The target is a bacterial YbhB/YbcL family Raf kinase inhibitor-like protein.

Target sequence: MFTKKALACLLVAGGLSLSAQAMTLSSPSVDNGKSLQNVQIFNGWGCTGQNKSPALTWSDVPAGTKSFAVTMYDPDAPTGSGWWHWMMIDIPASVHSLAQNVGEKESRDLPKGAIQLRNDFGYNGFGGACPPPGAKPHNYQITVYALNVAKLDIPAHASPAYAGYFILQHKIGEARLTAPTNMR
Starting binder, a 65-residue minibinder: VTEEDDELFDAFFEALENAEDPAQLVRELFAQLDEMGNGEVPPEVEEEFYRRFDEFIVRQRARAQ

The two are predicted to dock like this:
């Protein structure tokens, strides 16, 4: 229940200037600007890929980073709000890489403390690309976010768009691979 | 979801549309729910909140363009 009293919470006025750093992100299976390979394509919905999350390595992490989030997002999906393929959060600040397929459903290989959130396929884990057949590729975005909190307080069953919104509220750096992909 | 729930959602999401910091308003909502002693919301009410929040995000993106 909302009350007028709930709007009286004091905001702590705190300016924190953090050094911006240009994070880098690489993958042995994803080349920035090139199409996703079969390994990252969904297995289902008419697609016959391997449905494995990419191996990722990132560096040049901003000072003040307390955790990372890793996402795969299709802004070009014709849904009105894109399509969240993968969302892993609470990755410890000491972790700078993920092995291939760590994002599988019910993975036992997650970094300590990390969790996977619900994707737009409806399960907690990685769902590969499956763009509709057509002329225009979708620009799949694989992003690592450096965050200024150790844990995001996001419910495991939150909508993917809600989760994405709150990841962005804590971002202090990012690095991205963009993979324009179509299915022919 | 009851009629009373719908009225509360309408009021809250109208406030979000006008807020300078919508994320903070959401945090304050959840903090107040925890303070009221139960932290667990019925699943159907929680799902309706996310559905409305996703619509709010779509409207915000449309305005930013």
């Amino acid at each position: 229940m909302f009350t007028k009293k709930a709007l009286a919470c004091l905001l702590v006025a705190g300016g924190l200037s953090l050094s911006a750093q240009a994070m880098t992100l690489s993958s042995p299976s994803v080349d920035n600007g090139k199409s996703l390979q079969n390994v990252q394509i969904f297995n289902g919905w008419g697609c016959t890929g391997q449905n494995k999350s990419p191996a990722l390595t990132w560096s040049d992490v901003p000072a003040g980073t307390k955790s990372f989030a890793v996402t795969m997002y299709d802004p070009d999906a014709p849904t009105g709000s894109g399509w969240w393929h993968w969302m892993m959060i609470d990755i410890p600040a000491s972790v700078h890489s993920l092995a291939q397929n760590v994002g599988e459903k019910e993975s036992r290989d997650l970094p300590k403390g990390a969790i996977q959130l619900r994707n737009d396929f409806g399960y907690n884990g990685f769902g590969g690309a499956c763009p509709p057949p057509g002329a225009k590729p979708h620009n799949y975005q694989i992003t690592v976010y450096a965050l200024n909190v150790a844990k995001l307080d996001i419910p495991a069953h939150a909508s993917p768009a809600y989760a994405g919104y709150f990841i962005l509220q804590h971002k202090i750096g990012e690095a991205r691979l963009t993979a324009p992909t179509n299915m022919r | 979801v009851t009629e009373e729930d719908d009225e509360l959602f309408d009021a809250f999401f109208e406030a979000l549309e006008n807020a300078e910091d919508p994320a903070q308003l959401v945090r304050e909502l959840f903090a107040q729910l925890d303070e009221m002693g139960n932290g667990e919301v019925p699943p159907e009410v929680e799902e309706e909140f996310y559905r409305r929040f996703d619509e709010f995000i779509v409207r915000q993106r449309a305005r930013a363009q």

The structures and outcomes described here are all computed: each effect is a structure prediction model's judgment of the interface, and no experiment has confirmed any of them.

The first variant is E4M, on the binder's helix 1. E4 has no steady contact with the target, so this swap trades an acidic side chain for a greasy one away from the main contacts. Predicted affinity is far higher, and E4M is carried forward. M4 makes no steady contact either. The changes appear on helix 2, where the binder's P22 now packs against the target's Y165 and F166, while A23 loses F166 and Q169 and R27 loses its hydrogen bond to H170. The contacts don't show how position 4 brings this about.

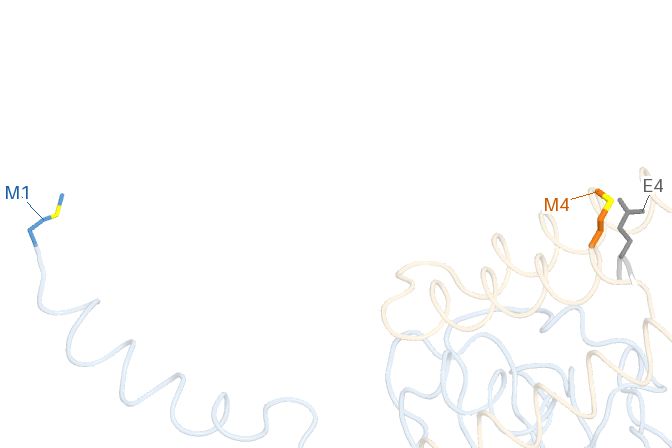
Close-up of E4M, with the old side chain in gray, the new one in orange and the target's M1 in blue. Here and below, any dashes link polar atoms that lie close in one sampled model; the text goes by what most predictions agree on, which may be fewer bonds.

Next comes E47A on helix 3. In the parent sequence, E47 only grazes the target's R118. The variant is predicted to bind far more weakly, so E47 stays. A47 reaches nothing steadily, and the visible losses are at its neighbors: P22 no longer packs on Y165 and F166, and E46 gives up its hydrogen bond to the target's H157. A23 regains F166. Those losses fit the poorer prediction, though they don't reveal what alanine does to cause them.

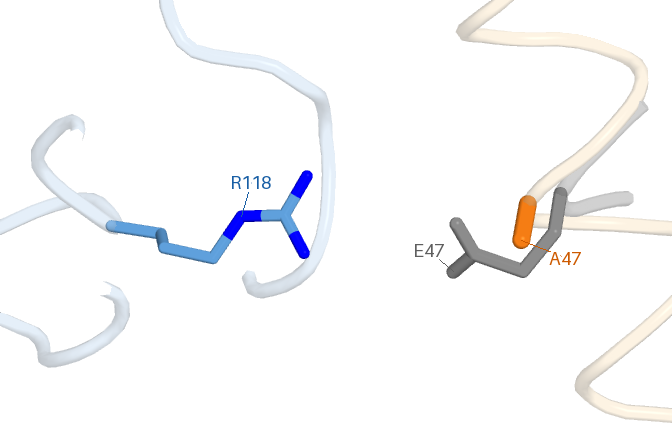
Close-up of E47A, with the target's R118.

F56W replaces one aromatic side chain on helix 3 with a larger one. F56 has only a light touch on the target's Y165. Predicted affinity is about the same, and the parent sequence is kept. W56 does pack on Y165, yet the fuller contact brings no clear predicted gain. One aromatic ring probably does much the same job as the other here.

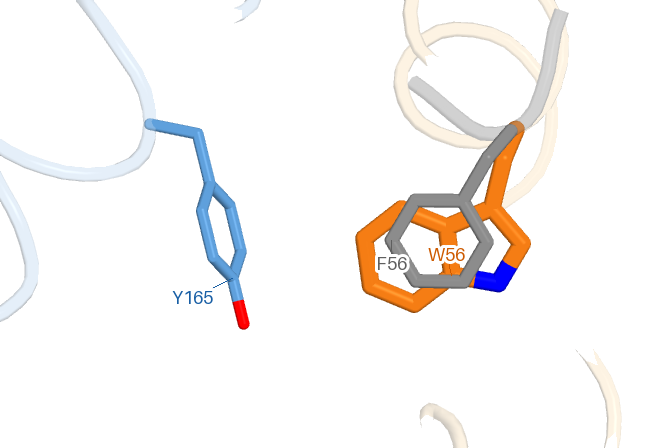
Close-up of F56W, with the target's Y165.

E46K reverses a charge on helix 3. The parent's E46 both hydrogen-bonds to the target's H157 and packs against it. The variant is predicted to bind far worse, and the swap is dropped. K46 keeps only a faint contact with H157, and the hydrogen bond is gone. The likely reason is that a positive side chain is a poor replacement for a negative one beside this histidine.

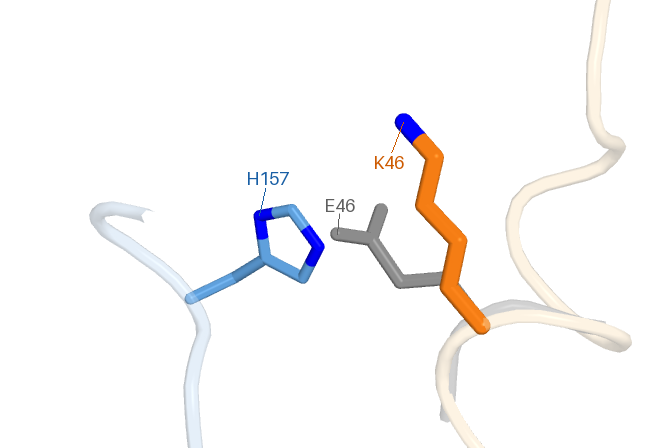
Close-up of E46K, with the target's H157.

F53Y adds a single hydroxyl group to a ring on helix 3. F53 packs on two of the target's aromatic residues, Y162 and Y165. This small edit has a large effect: predicted affinity is far lower, and F53 is retained. The model no longer places the binder with any confidence, so Y53's contacts can't be read. One plausible reason is that the added polar group is unwelcome where the parent has a purely greasy ring.

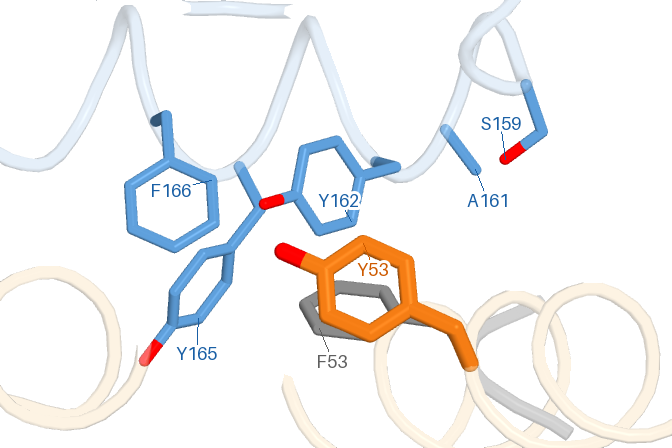
Close-up of F53Y, laid onto the parent's pose, with the target's S159, A161, Y162, Y165 and F166.

P22M+I57W+R61L changes three contact residues together. P22, on helix 2, packs on the target's Y165 and F166. On helix 3, I57 packs on A161 and Y165, while R61 hydrogen-bonds to Y73 and packs on S81. The combination is predicted to bind far more weakly and isn't carried forward. No reliable pose comes back, so there are no new contacts to compare. Leucine can't replace arginine's hydrogen bonding, but the test doesn't show how much each swap contributes.

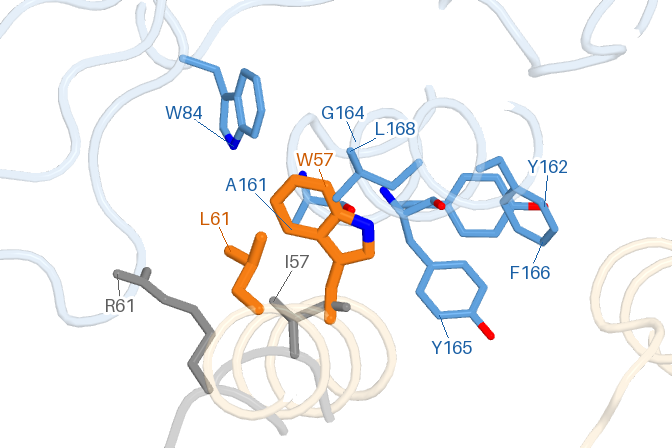
Close-up of I57W and R61L from the triple variant, laid onto the parent's pose, with the target's W84, A161, Y162, G164, Y165, F166 and L168.

E47F returns to the position beside R118, this time with a large aromatic side chain in place of the glutamate. E47 still makes only slight contact with that arginine. The variant is predicted to bind better, and E47F joins the parent sequence. F47 makes no steady contact with the target, so the contacts leave the gain unexplained. Set beside E47A, it does show that losing the acidic group isn't harmful in itself; what replaces it matters.

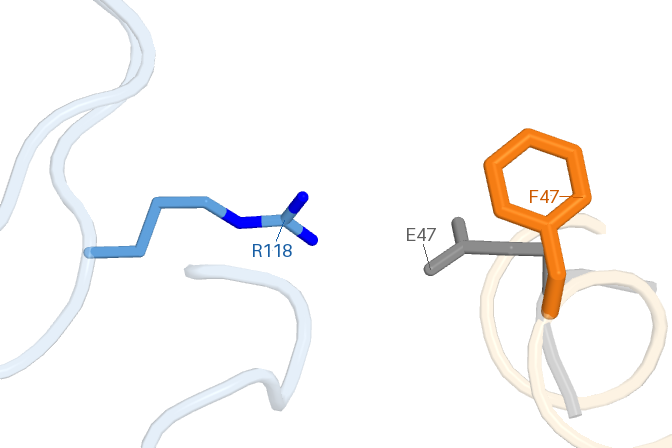
Close-up of E47F, with the target's R118.

V45I is a conservative swap on helix 3, lengthening a greasy side chain that has no steady contact with the target. Predicted affinity hardly moves, and V45 stays. I45 makes no steady contact either. With similar chemistry and no direct role at the interface, a neutral result is unsurprising.

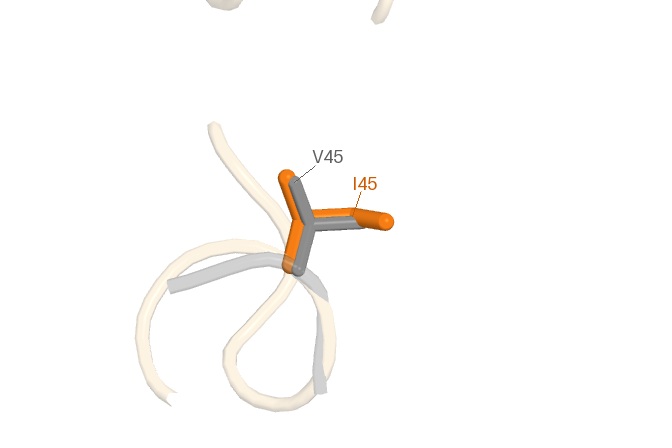
Close-up of V45I, where no target residue is close enough to be drawn.

L8I is similar in kind, exchanging two greasy side chains of equal size on helix 1. L8 has no steady target contact. The variant is predicted to bind about as well as its parent, which remains unchanged. I8 also stays clear of the target, so the swap alters the side chain's shape without altering any direct contact.

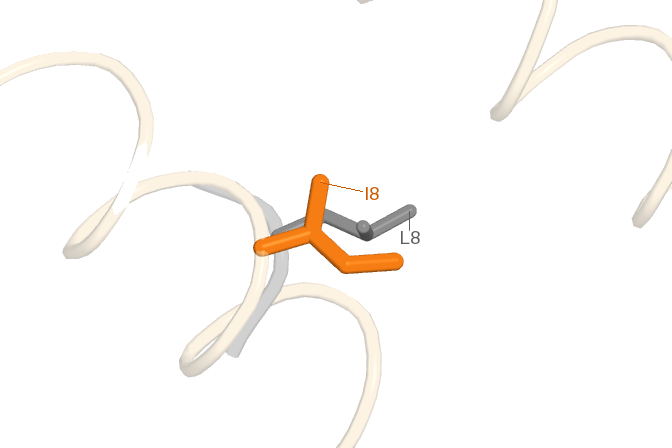
Close-up of L8I, where no target residue is close enough to be drawn.

R61M tests the arginine near the end of helix 3 by itself. R61 is busy: its side chain hydrogen-bonds to the target's Y73 and to the backbone of P75 and S81, and it packs on G80 and S81. Predicted affinity is lower, and the arginine is kept. M61 packs only on S81. Methionine has the length to reach the loop but can't supply arginine's hydrogen bonds, which probably accounts for the loss.

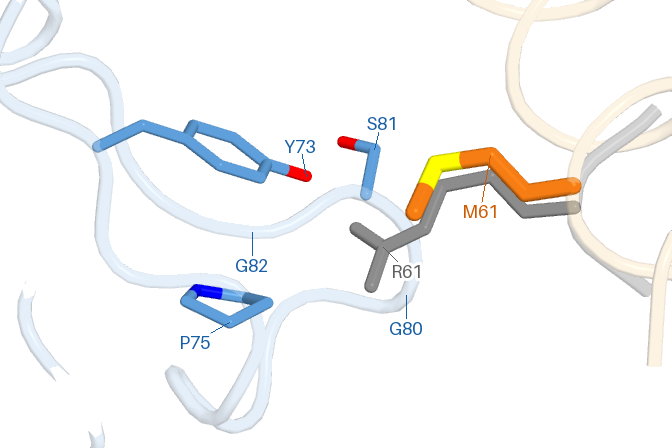
Close-up of R61M, with the target's Y73, P75, G80, S81 and G82.

A23G+E46Q+F49Y touches two helices. A23, on helix 2, just brushes the target's F166. On helix 3, E46 has its hydrogen bond and packing with H157, and F49 packs on Y162. The trio is predicted to bind far worse, and none of it is kept. The pose is too uncertain to show what the new side chains do. Glutamine removes E46's charge and tyrosine adds a polar group to F49's ring, but the blame can't be divided among the three swaps.

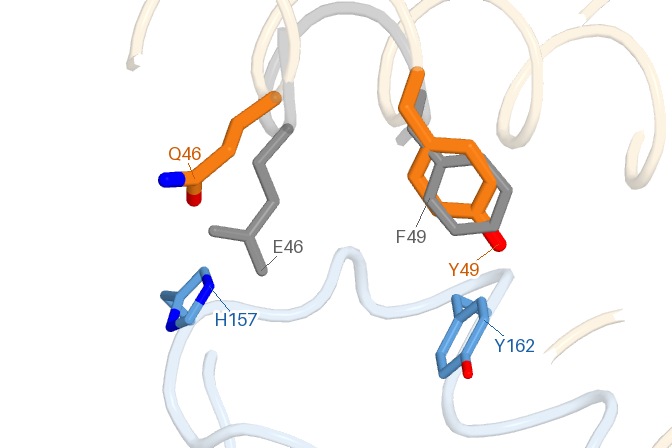
Close-up of E46Q and F49Y from the triple variant, laid onto the parent's pose, with the target's H157 and Y162.

V26I+F56L+V58N also changes three positions that meet the target. V26, on helix 2, packs on Y162 and F166; F56 packs on Y165; and V58 packs on G80, the last two from helix 3. Predicted affinity is far lower, so the parent sequence stands. Again there is no dependable placement to inspect. Asparagine is much more polar than valine, and leucine lacks phenylalanine's ring, yet either change, or the mixture, could be responsible.

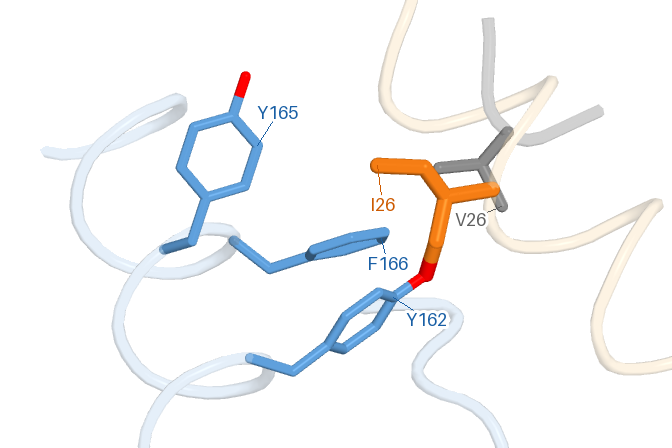
Close-up of V26I from the triple variant, with the target's Y162, Y165 and F166.

A11E+A23S+D34A works mostly away from the target. A11 on helix 1 and D34 on helix 2 have no steady contacts, and A23 only brushes F166. Together the swaps are predicted to bind better, and all three enter the parent sequence. E11 and A34 still have no steady contact, while S23 lightly touches F166 and H170. That small change is a thin explanation for the gain, and nothing separates the three contributions.

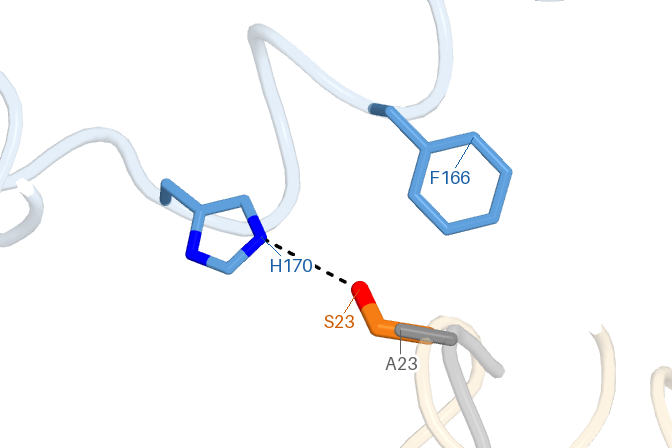
Close-up of A23S from the triple variant, with the target's F166 and H170.

Y50T cuts a large aromatic residue on helix 3 down to a small polar one. Y50 packs on the target's A158, S159 and Y162. The variant is predicted to bind far more weakly, and Y50 remains. The model offers no confident pose for T50. Threonine has a hydroxyl group, as tyrosine does, but no ring, so the likely cost is the broad packing surface.

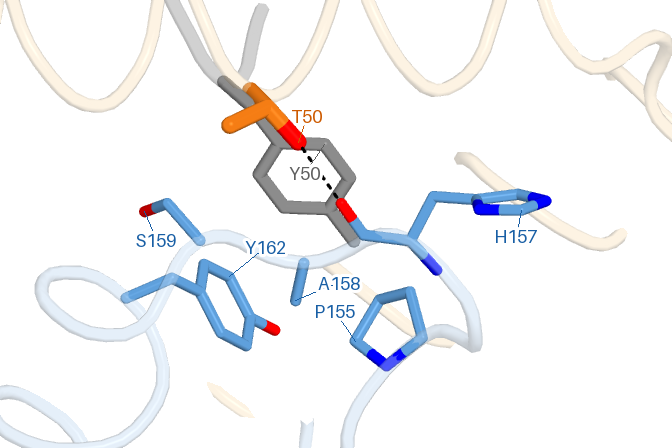
Close-up of Y50T, with the target's P155, H157, A158, S159 and Y162.

I57M swaps one greasy side chain for another on helix 3. I57 packs on the target's A161 and Y165. Predicted affinity is far lower, and the isoleucine stays. M57 keeps both contacts, and F56 gains one with Y165. Elsewhere, though, F53 loses F166, V58 loses G80, and R61 loses its hydrogen bond to the backbone of P75. Methionine's more flexible chain may not support the surrounding contacts as well as isoleucine does.

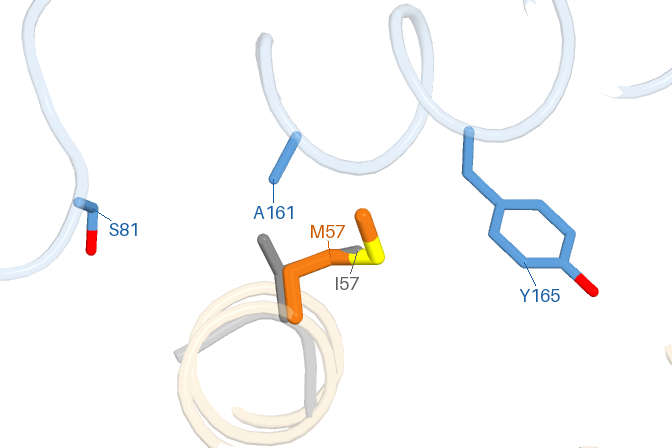
Close-up of I57M, with the target's S81, A161 and Y165.

E46H puts a histidine opposite the target's own H157, where E46 both hydrogen-bonds and packs. The variant is predicted to bind worse, and the glutamate is kept. H46 preserves the hydrogen bond and the packing, and Y50 even gains contact with H157. The contact list therefore doesn't explain the drop; the loss of glutamate's negative charge may.

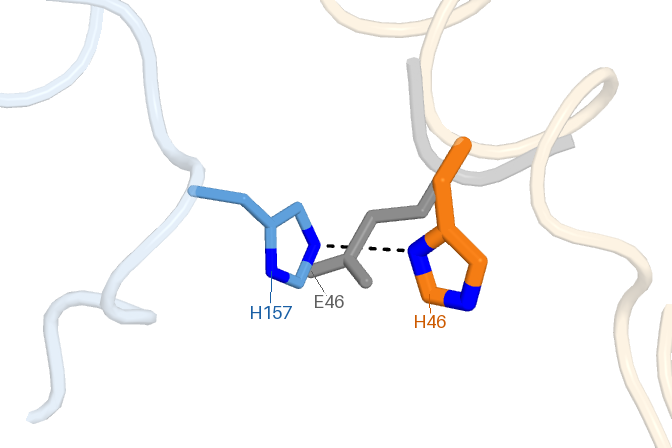
Close-up of E46H, with the target's H157.

Y50I+F53L+V58F reshapes the greasy face of helix 3. Y50 packs on A158, S159 and Y162; F53 on Y162, Y165 and F166; and V58 on G80. The combination is predicted to bind far worse and is set aside. With no reliable pose, the new contacts are unknown. Two aromatic rings are lost and one is added elsewhere, so the result fits a need for rings at 50 and 53 without proving it.

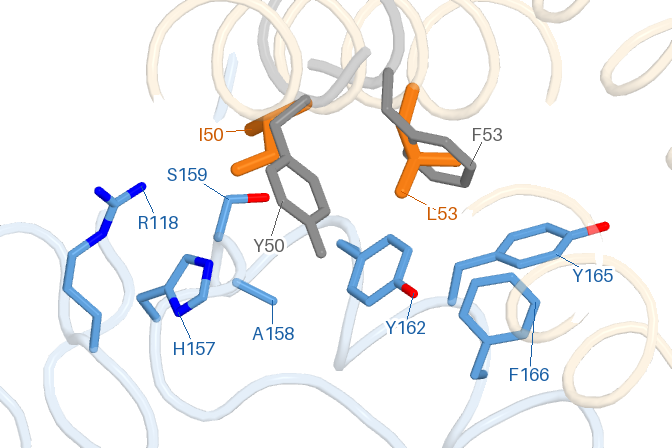
Close-up of Y50I and F53L from the triple variant, laid onto the parent's pose, with the target's R118, H157, A158, S159, Y162, Y165 and F166.

L16V+P22T+E46V spans all three helices. L16 packs on the target's Y165, P22 on Y165 and F166, and E46 keeps its paired contacts with H157. Predicted affinity is far lower, and the parent sequence is unchanged. The binding pose is again unclear. Valine can't make a side-chain hydrogen bond to H157, which may be part of the cost, but the shares of L16V and P22T remain unknown.

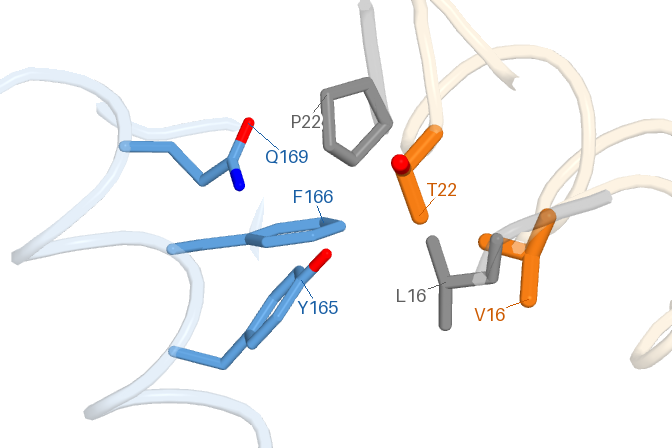
Close-up of L16V and P22T from the triple variant, laid onto the parent's pose, with the target's Y165, F166 and Q169.

The best design overall is therefore the parent sequence as it now stands, carrying E4M, A11E, A23S, D34A and E47F. It is predicted to bind far more tightly than the starting binder.

Final binder: VTEMDDELFDEFFEALENAEDPSQLVRELFAQLAEMGNGEVPPEVEFEFYRRFDEFIVRQRARAQ

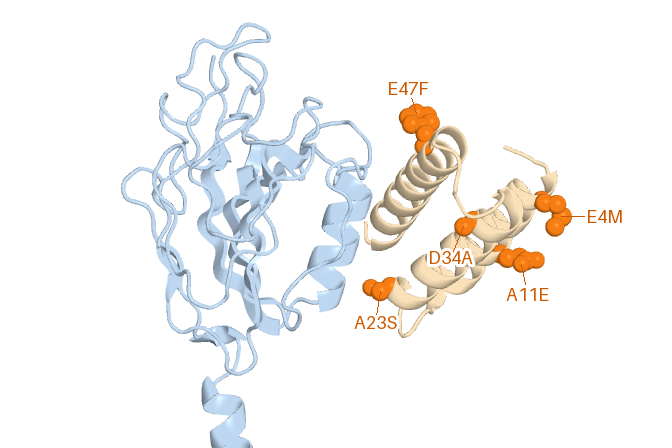
The whole final complex, with the target in pale blue, the binder in pale orange, and the side chains that differ from the start as orange spheres.

What the predictions favor is a greasy, aromatic-rich helix 3 set against the target's A161, Y162, Y165 and F166, with polar contacts around it. Position 53 wants phenylalanine: even tyrosine is predicted to be much worse. Position 50 wants a large aromatic side chain, and threonine is a poor stand-in. Position 57 favors isoleucine over methionine, even when the direct contacts survive. F49, V26, L16 and P22 also pack on the target's aromatic residues, but their swaps were tested only in groups, so their individual needs are less certain.

Around that core, position 46 favors glutamate facing H157; lysine and histidine both lower the prediction. Position 61 favors arginine, which can hydrogen-bond to Y73 and the nearby loop where methionine can't. D54 hydrogen-bonds to S159 and was never varied, so its importance is untested.

The things to avoid are reversing the charge at 46, adding polarity at 53, shrinking 50, and giving up the hydrogen bonds at 61. Positions without steady contacts still deserve attention, since E4M and E47F both improve the prediction, for reasons the contacts don't reveal.